# Side-chain swaps in a minibinder against YceD

The target is the bacterial large ribosomal RNA subunit accumulation protein YceD. Its site spans helices, strands and loops, mixing hydrophobic side chains with charged ones, most of them acidic.

Target sequence: MSAQAVIDPLRFAKTGESLAGAVDLASLPRLQDRLAKAEGQARYRLTGQGSETRKPSLHLQVEAELHLVCQRCLEPYPFRLEMDATLLLARNEAELAAWEEADPLCEGLVAEAQLDVLALVEDEILLGLPMVPKHPEGECPERA

Starting minibinder, 64 residues: SELERARAEWRRLYPRAYDYFILQSAGSKNPRELLEEVLAIEPGARRQFISVFLANLREVRRSR

The two are predicted to dock like this:
Amino acid sequence: MSAQAVIDPLRFAKTGESLAGAVDLASLPRLQDRLAKAEGQARYRLTGQGSETRKPSLHLQVEAELHLVCQRCLEPYPFRLEMDATLLLARNEAELAAWEEADPLCEGLVAEAQLDVLALVEDEILLGLPMVPKHPEGECPERA
Amino acid sequence: SELERARAEWRRLYPRAYDYFILQSAGSKNPRELLEEVLAIEPGARRQFISVFLANLREVRRSR
Repeated sequence: MSAQAVIDPLRFAKTGESLAGAVDLASLPRLQDRLAKAEGQARYRLTGQGSETRKPSLHLQVEAELHLVCQRCLEPYPFRLEMDATLLLARNEAELAAWEEADPLCEGLVAEAQLDVLALVEDEILLGLPMVPKHPEGECPERA
Repeated sequence: SELERARAEWRRLYPRAYDYFILQSAGSKNPRELLEEVLAIEPGARRQFISVFLANLREVRRSR
């Protein structure tokens, strides 16, 4: 198992830190049953944002070439994923729930003292997957 | 599941916006960026879009 990046997200946001890396797709356990094959890596960059006068947040960029299973023809196809997300850092579940009620498209997380960056990257990949993966129009392989 | 129920309700109530959303999200578009396009087809589908988005988010959180 590769070394994991673990951060204190509130400190990371307050100091404006940045980190970048790559993770093997094969090492992301929740992704495995969504992939036709787990070859390649996801690349990511995480940047802290915030000040005493602005809500703390993390800016996460993820890119990957995935191989998904087309639900029309059941054959694999490449899918280019590019995610750019701002994650608001809530003090607790009640605050996060209140933000989601006020803005249902708000993306946030509870700011625990130890945040696993690769779990966060995996979350964003899962959120970026199509609900019904399919080849682009006309690209399914012909049937015999 | 909450996601499957939310998708089924959207498809039942606003099938044209649902089919558009499913097709476009398969084409590498970030799903949250599709809201305005979905509403251009069937403005009444706002609640269903939000319900599906939130259900997916909760499922991802829960799977940790």

All structures and outcomes here are computed rather than measured, so real binding may differ. Each design is made from, and compared with, the best one so far, called the baseline. Residues belong to the binder unless marked as the target's.

## 1. Ser25 to Arg and Arg61 to Tyr

Ser25, in helix 2, grazes target Phe79, Pro130 and Met131. Arg61, in helix 4, forms a salt bridge with target Glu100. Could these swaps weaken the interaction?

Prediction: Yes, they likely weaken it greatly, and the starting design remains the baseline.

The variant cannot be placed reliably on the target. Losing the salt bridge or crowding position 25 could be responsible.

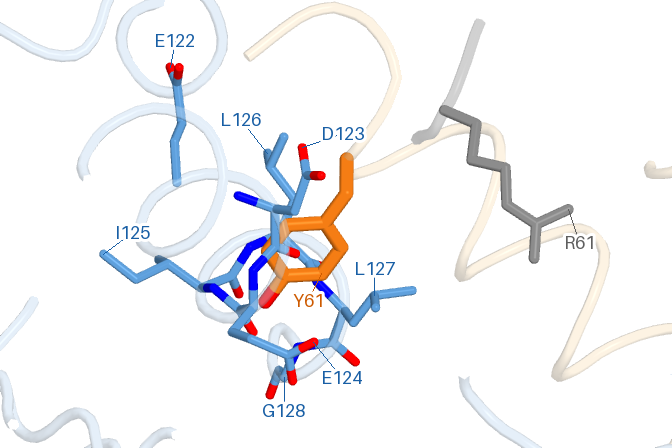
Arg61 to Tyr, overlaid on the starting pose near target Asp123, Glu124 and Leu127, with the old side chain gray, the new one orange and target residues blue. The close-ups each come from a single predicted structure, whose polar contacts are dashed; the discussion ignores those that don't recur across predictions.

## 2. Gly27 to Tyr and Leu57 to Arg

Gly27, in helix 2, brushes target Phe79, while Leu57, in helix 4, rests against target Leu127. Should this variant be considered a downgrade?

Prediction: No, it is a large predicted upgrade, and both swaps enter the baseline.

The binder shifts, bringing Leu23 against target Lys134. Tyr27 finds no stable partner, but Arg57 forms a salt bridge with target Glu100 and a hydrogen bond to the backbone of target Cys106. Arginine plausibly suits this acidic patch, though neither swap is tested alone.

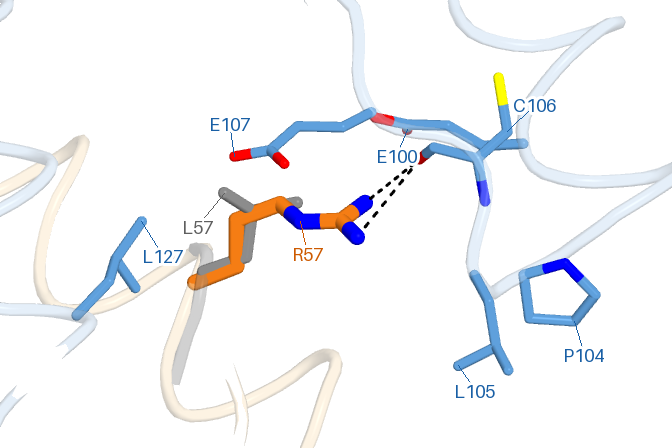
Leu57 to Arg, with target Glu100, Cys106, Glu107 and Leu127.

## 3. Ser25 to Ala

Ser25 now lightly touches target Gly128 and Leu129. How does alanine here change binding?

Prediction: It is expected to erode binding, so serine stays.

Ala25 makes no consistent target contact. The swap removes a hydroxyl, suggesting that a group able to form hydrogen bonds is useful here.

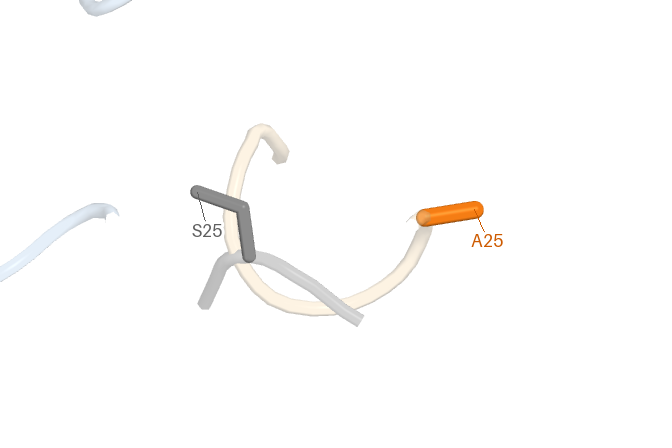
Ser25 to Ala, with the earlier binder overlaid on the new pose and no target residue close enough to draw.

## 4. Leu54 to Met

Leu54, in helix 4, lies against target Pro104. Does this swap deserve priority when choosing binders to make?

Prediction: Not particularly; computed binding is about the same, and the baseline stands.

Met54 keeps that contact and also reaches target Glu100. An uncharged side chain probably gains little from touching a carboxylate.

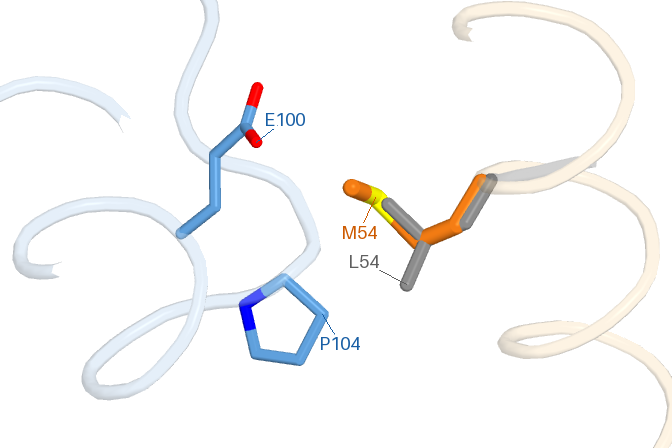
Leu54 to Met, beside target Glu100 and Pro104.

## 5. Arg64 to Trp

Arg64, the binder's last residue, leans on target Asp123 and forms a salt bridge with it. Could tryptophan weaken the interaction?

Prediction: Yes, it likely weakens it severely, and the swap is dropped.

No dependable bound arrangement emerges. The likely cause is that a bulky, neutral ring cannot replace the charge pairing.

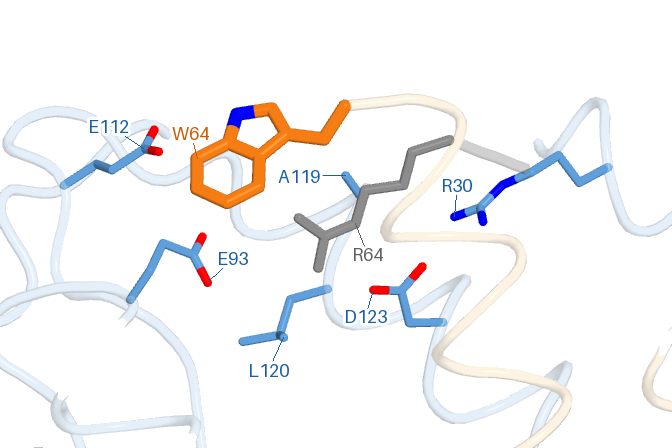
Arg64 to Trp, overlaid on the baseline's pose near target Arg30, Leu120 and Asp123.

## 6. Tyr27 to Ile

Tyr27 has no settled contact with the target. Would isoleucine be a downgrade?

Prediction: No, it is modelled as a lateral move, and tyrosine stays.

Ile27 also lacks a partner, which may explain the tolerance. Elsewhere, Arg57 trades target Glu100 and Cys106 for target Glu107 and Leu127, so it still has a salt bridge, and Leu23 leaves target Lys134.

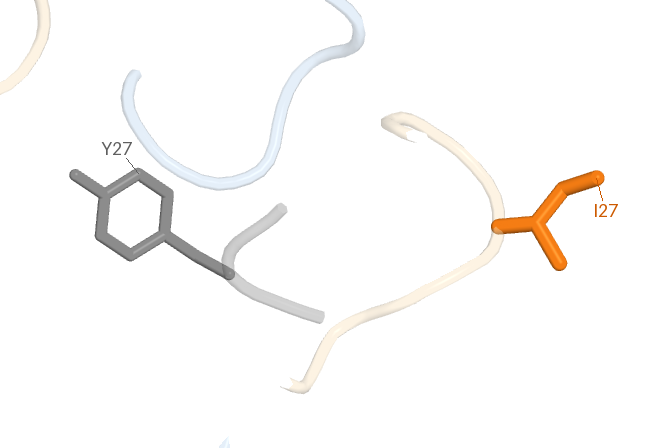
Tyr27 to Ile, with the earlier binder overlaid on the new pose and no target residue within drawing range.

## 7. Phe49 to Val and Arg64 to His

Phe49, in helix 4, just reaches target Leu105, and Arg64 pairs with target Asp123. What do these swaps do to binding?

Prediction: They lower predicted binding, and neither is kept.

Val49 has no lasting target contact. His64 sits against target Arg30 and offers target Asp123 a hydrogen bond in place of the salt bridge. Ser25 gains target Pro130, while Leu23 loses target Lys134. Either the shorter reach at 49 or the lost charge at 64 could explain the decline.

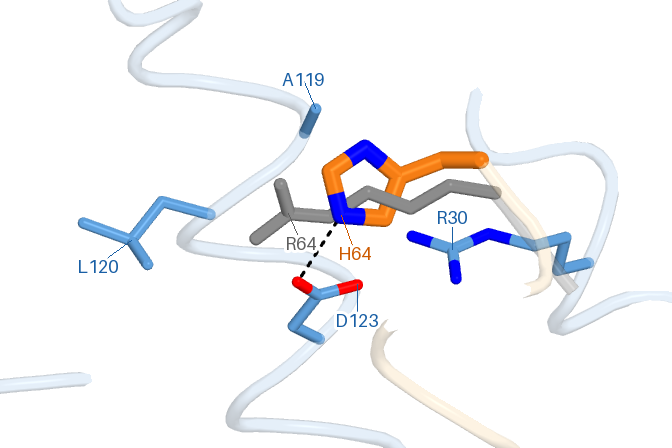
Arg64 to His, with target Arg30 and Asp123.

## 8. Arg57 to Met and Ser63 to Thr

Arg57 engages target Glu100 and the backbone of target Cys106. Ser63, at the end of helix 4, hydrogen-bonds to target Arg30. Should this pair be prioritized?

Prediction: No, computed binding falls, and the baseline is unchanged.

Thr63 preserves its hydrogen bond, whereas Met57 exchanges arginine's polar contacts for packing against target Leu127. Arg64 settles against target Arg30, and Leu23 leaves target Lys134. The lost charge at 57 is a plausible cause, although threonine may contribute.

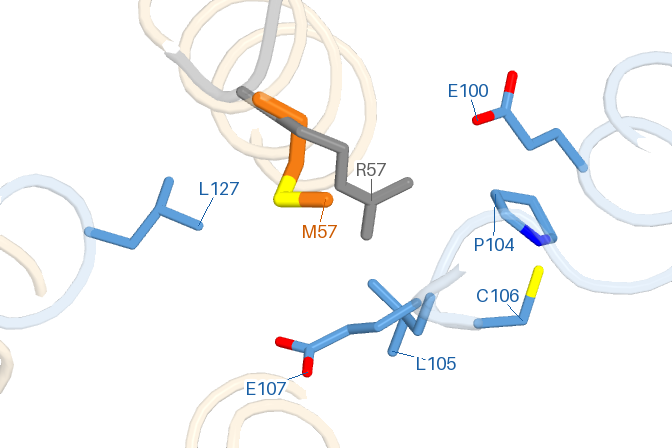
Arg57 to Met, among target Glu100, Cys106, Glu107 and Leu127.

## 9. Ser25 to Asn

Ser25 skims target Gly128 and Leu129. Could asparagine weaken the interaction?

Prediction: Unlikely; it is expected to stay similar, and serine is retained.

Asn25 makes a glancing contact with target Pro130, and Leu23 loses target Lys134 at no evident cost. Unlike alanine, asparagine keeps a polar group, which may let it stand in for serine.

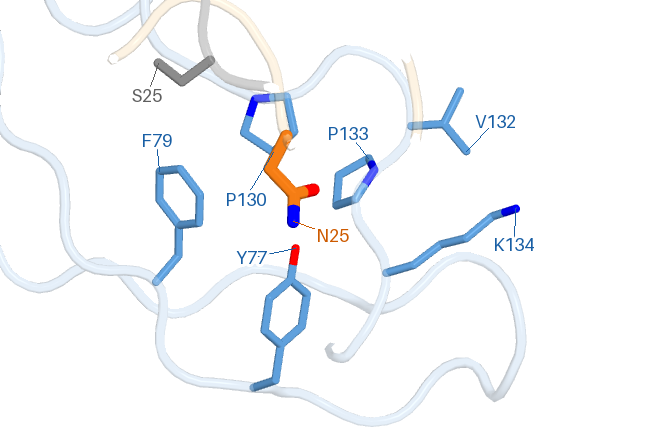
Ser25 to Asn, with the earlier binder overlaid on the new pose near target Phe79, Pro130 and Lys134.

## 10. Ile22 to Leu and Val52 to Leu

Ile22, in helix 2, packs against target Val132 and shares a backbone hydrogen bond with target Met131. Val52, in helix 4, touches the same methionine. Is this variant a downgrade?

Prediction: Yes, a large predicted downgrade, so both swaps are discarded.

Both leucines contact target Met131, and Leu22 still meets target Val132, but the backbone hydrogen bond is gone. Isoleucine and valine branch closer to the backbone than leucine does, so altered shape may spoil a close fit at either position.

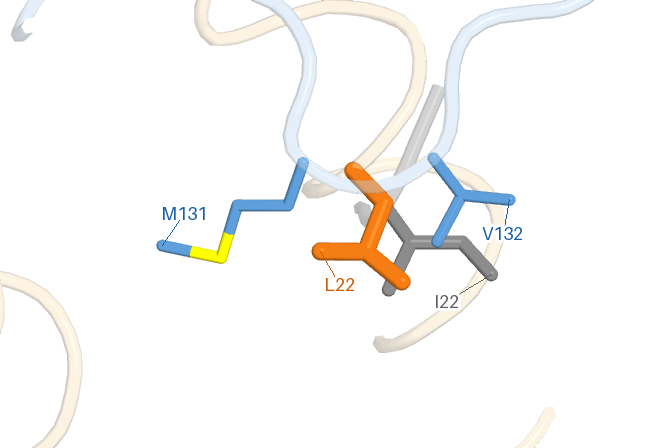
Ile22 to Leu, beside target Met131 and Val132.

## 11. Leu54 to Arg

Leu54 rests on target Pro104. How does arginine here change binding?

Prediction: It is expected to boost binding, and Arg54 joins the baseline.

Arg54 lies against target Glu100, forms a salt bridge with it, and hydrogen-bonds to the backbone of target Pro104 and Cys106. Arg57 moves over to target Glu107 and Leu127, and Leu23 leaves target Lys134. Since neutral methionine brought no gain, the benefit probably comes from more positive charge beside an acidic patch.

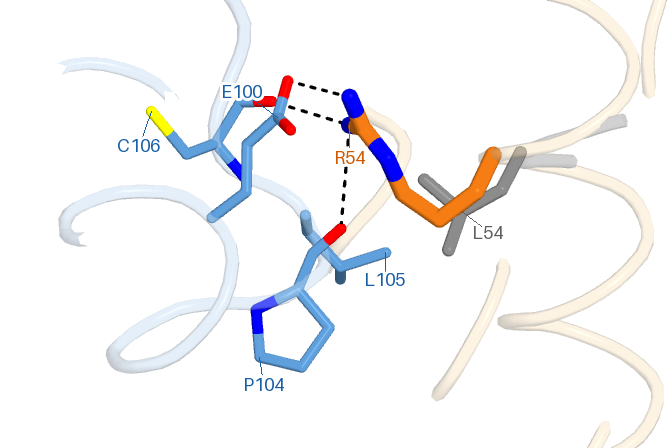
Leu54 to Arg, with target Glu100, Pro104 and Cys106.

## 12. Arg7 to Glu and Arg54 to Glu

Arg7, in helix 1, lies against target Met131, while Arg54 engages target Glu100, Pro104 and Cys106. Are these charge reversals worth prioritizing?

Prediction: No, modelled binding drops, and both arginines stay.

Glu7 still meets target Met131, now joined by Leu3, but Glu54 only grazes target Pro104. Arg57 returns to target Glu100, and Phe49 loses target Leu105. Repulsion between Glu54 and the acidic patch is a reasonable explanation, though Glu7 may share the blame.

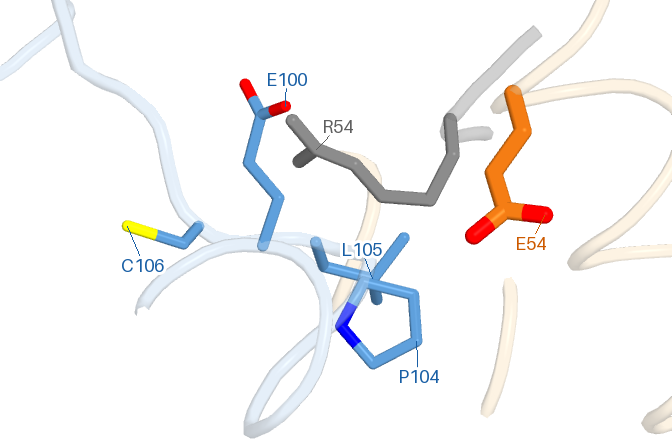
Arg54 to Glu, with target Glu100, Pro104 and Cys106.

## 13. Arg54 to Lys

Arg54 bridges to target Glu100 and hydrogen-bonds to the nearby target backbone. Could lysine weaken the interaction?

Prediction: Probably not; predicted binding stays similar, and arginine is kept.

Lys54 simply rests against target Pro104, and Val52 loses touch with target Met131. The result suggests that positive charge at 54 matters more than arginine's particular bonds.

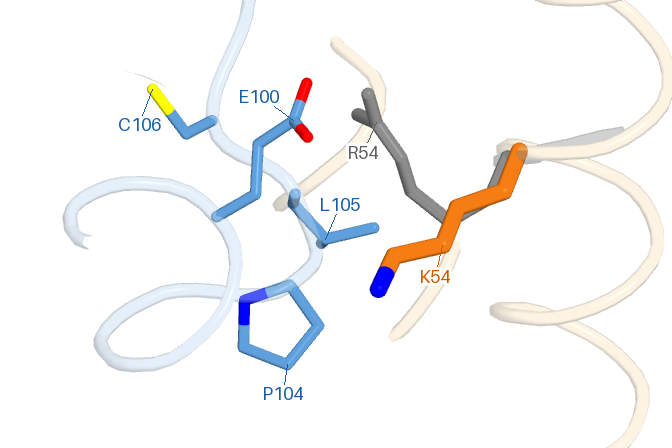
Arg54 to Lys, near target Glu100 and Pro104.

## 14. Arg7 to Met and Lys29 to Tyr

Arg7 contacts target Met131, and Lys29, in the loop after helix 2, brushes target Glu82. Should this variant count as a downgrade?

Prediction: Yes, it is a computed downgrade, and neither swap carries forward.

Met7 keeps its contact, Tyr29 has no regular partner, and Val52 loses target Met131. Each swap removes a positive charge from a binder facing an acidic target, so either could be costly.

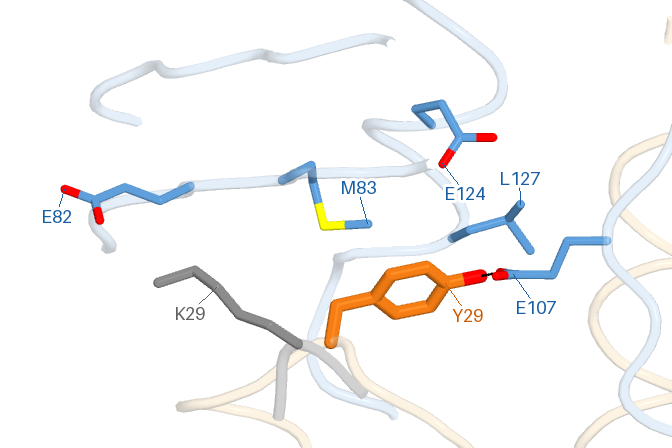
Lys29 to Tyr, with target Glu82, Met83, Glu107 and Glu124.

## 15. Val52 to Ala

Val52 sits against target Met131. What does trimming it to alanine do to binding?

Prediction: It sharply erodes predicted binding, so valine stays.

Ala52 has no sustained target contact. That alone does not explain the size of the drop, since design 13 loses the same contact harmlessly. Valine may also support the binder's own packing.

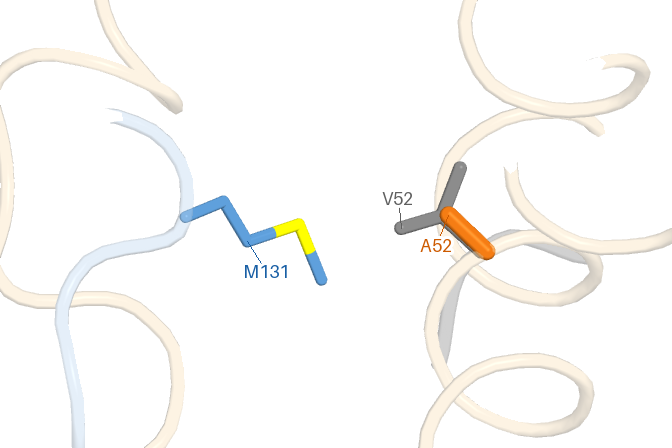
Val52 to Ala, with target Met131.

## 16. Arg7 to Lys

Arg7 lies along target Met131. Should a swap to lysine get priority?

Prediction: No, binding is expected to fall, and arginine remains.

Lys7 hardly reaches that methionine, and Val52 loses it, while Arg64 gains packing against target Arg30. Because charge is conserved, arginine's length or flat guanidinium group probably matters here.

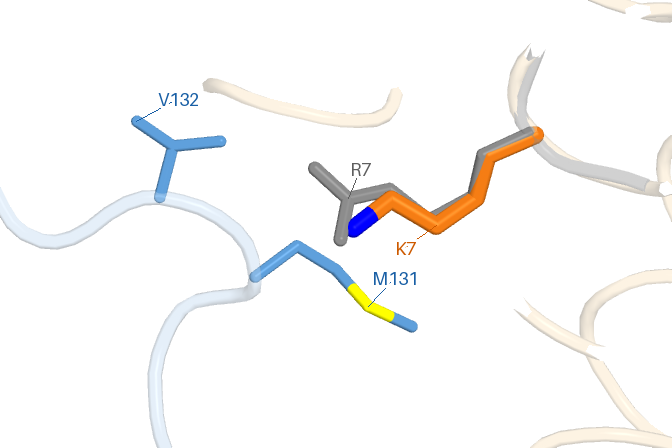
Arg7 to Lys, near target Met131 and Val132.

## 17. Leu35 to Phe

Leu35, in helix 3, makes marginal contact with target Leu105. Could phenylalanine weaken the interaction?

Prediction: Unlikely; modelled binding is much the same, and the baseline keeps leucine.

Phe35 packs more fully against target Leu105. The extra contact may add little because other binder residues already cover that side chain.

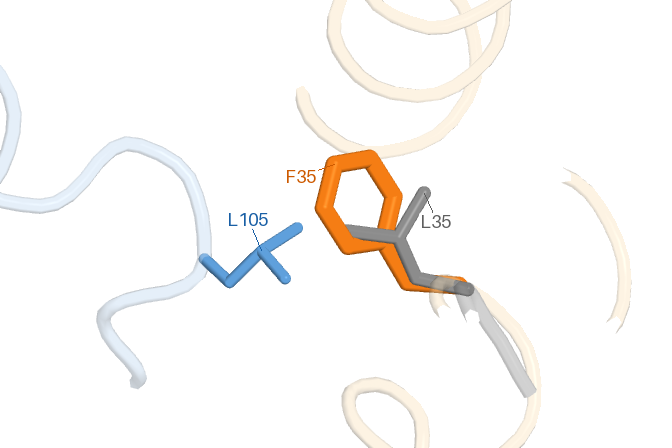
Leu35 to Phe, beside target Leu105.

## 18. Ser25 to Tyr

In the current baseline, Ser25 has no persistent target contact. Would tyrosine be a downgrade?

Prediction: No, it is a predicted upgrade and becomes the baseline.

Tyr25 hydrogen-bonds to the backbone of target Leu127 and packs against target Met131, which Val52 no longer touches. Tyrosine seems to carry a hydroxyl farther than serine can, while adding a ring for packing.

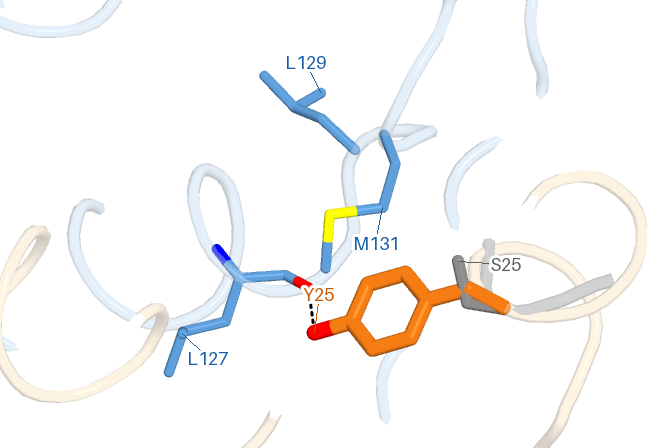
Ser25 to Tyr, with target Leu127, Leu129 and Met131.

## What YceD wants from a binder

Design 18 is the best overall, with far stronger predicted binding than the start and a confidently modelled interface. It carries Ser25 to Tyr, Gly27 to Tyr, Leu54 to Arg and Leu57 to Arg.

Final sequence: SELERARAEWRRLYPRAYDYFILQYAYSKNPRELLEEVLAIEPGARRQFISVFRANRREVRRSR

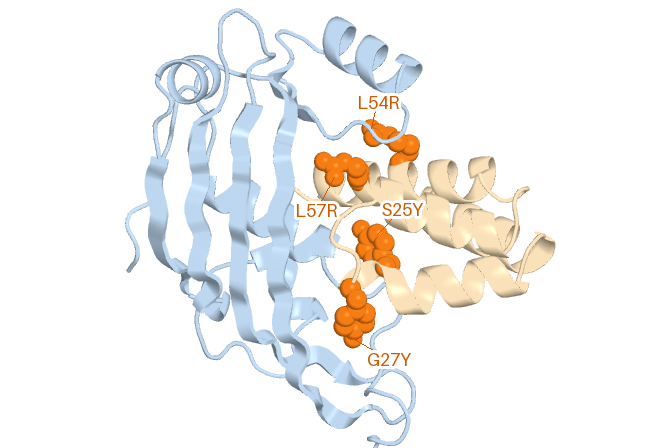
The whole final complex, with the target pale blue, the binder pale orange and side chains that differ from the start as orange spheres.

The predictions favor positive charge facing the target's acidic residues. In the final model, Arg54, Arg57 and Arg64 pair with target Glu100, Glu107 and Asp123 respectively, while Lys29 and Arg32 pair with target Glu82 and Asp103. Lysine serves about as well as arginine at 54.

They also favor well-fitted packing around target Met131, with arginine at 7, isoleucine at 22 and tyrosine at 25, and valine kept at 52. Phe49, Ile50 and Phe53 cover target Pro104 and Leu105, and Val60 meets target Leu126 and Leu127, though none of these four is varied alone. Tyr27 ends up against target Phe79, but positions 27 and 35 each tolerate the alternative tried.

The predictions argue against alanine at 25 or 52, lysine at 7 and tryptophan at 64. With less certainty, because the swaps come in pairs, they also discourage leucine at 22 and 52, and neutralizing or reversing the binder's positive charges at the interface.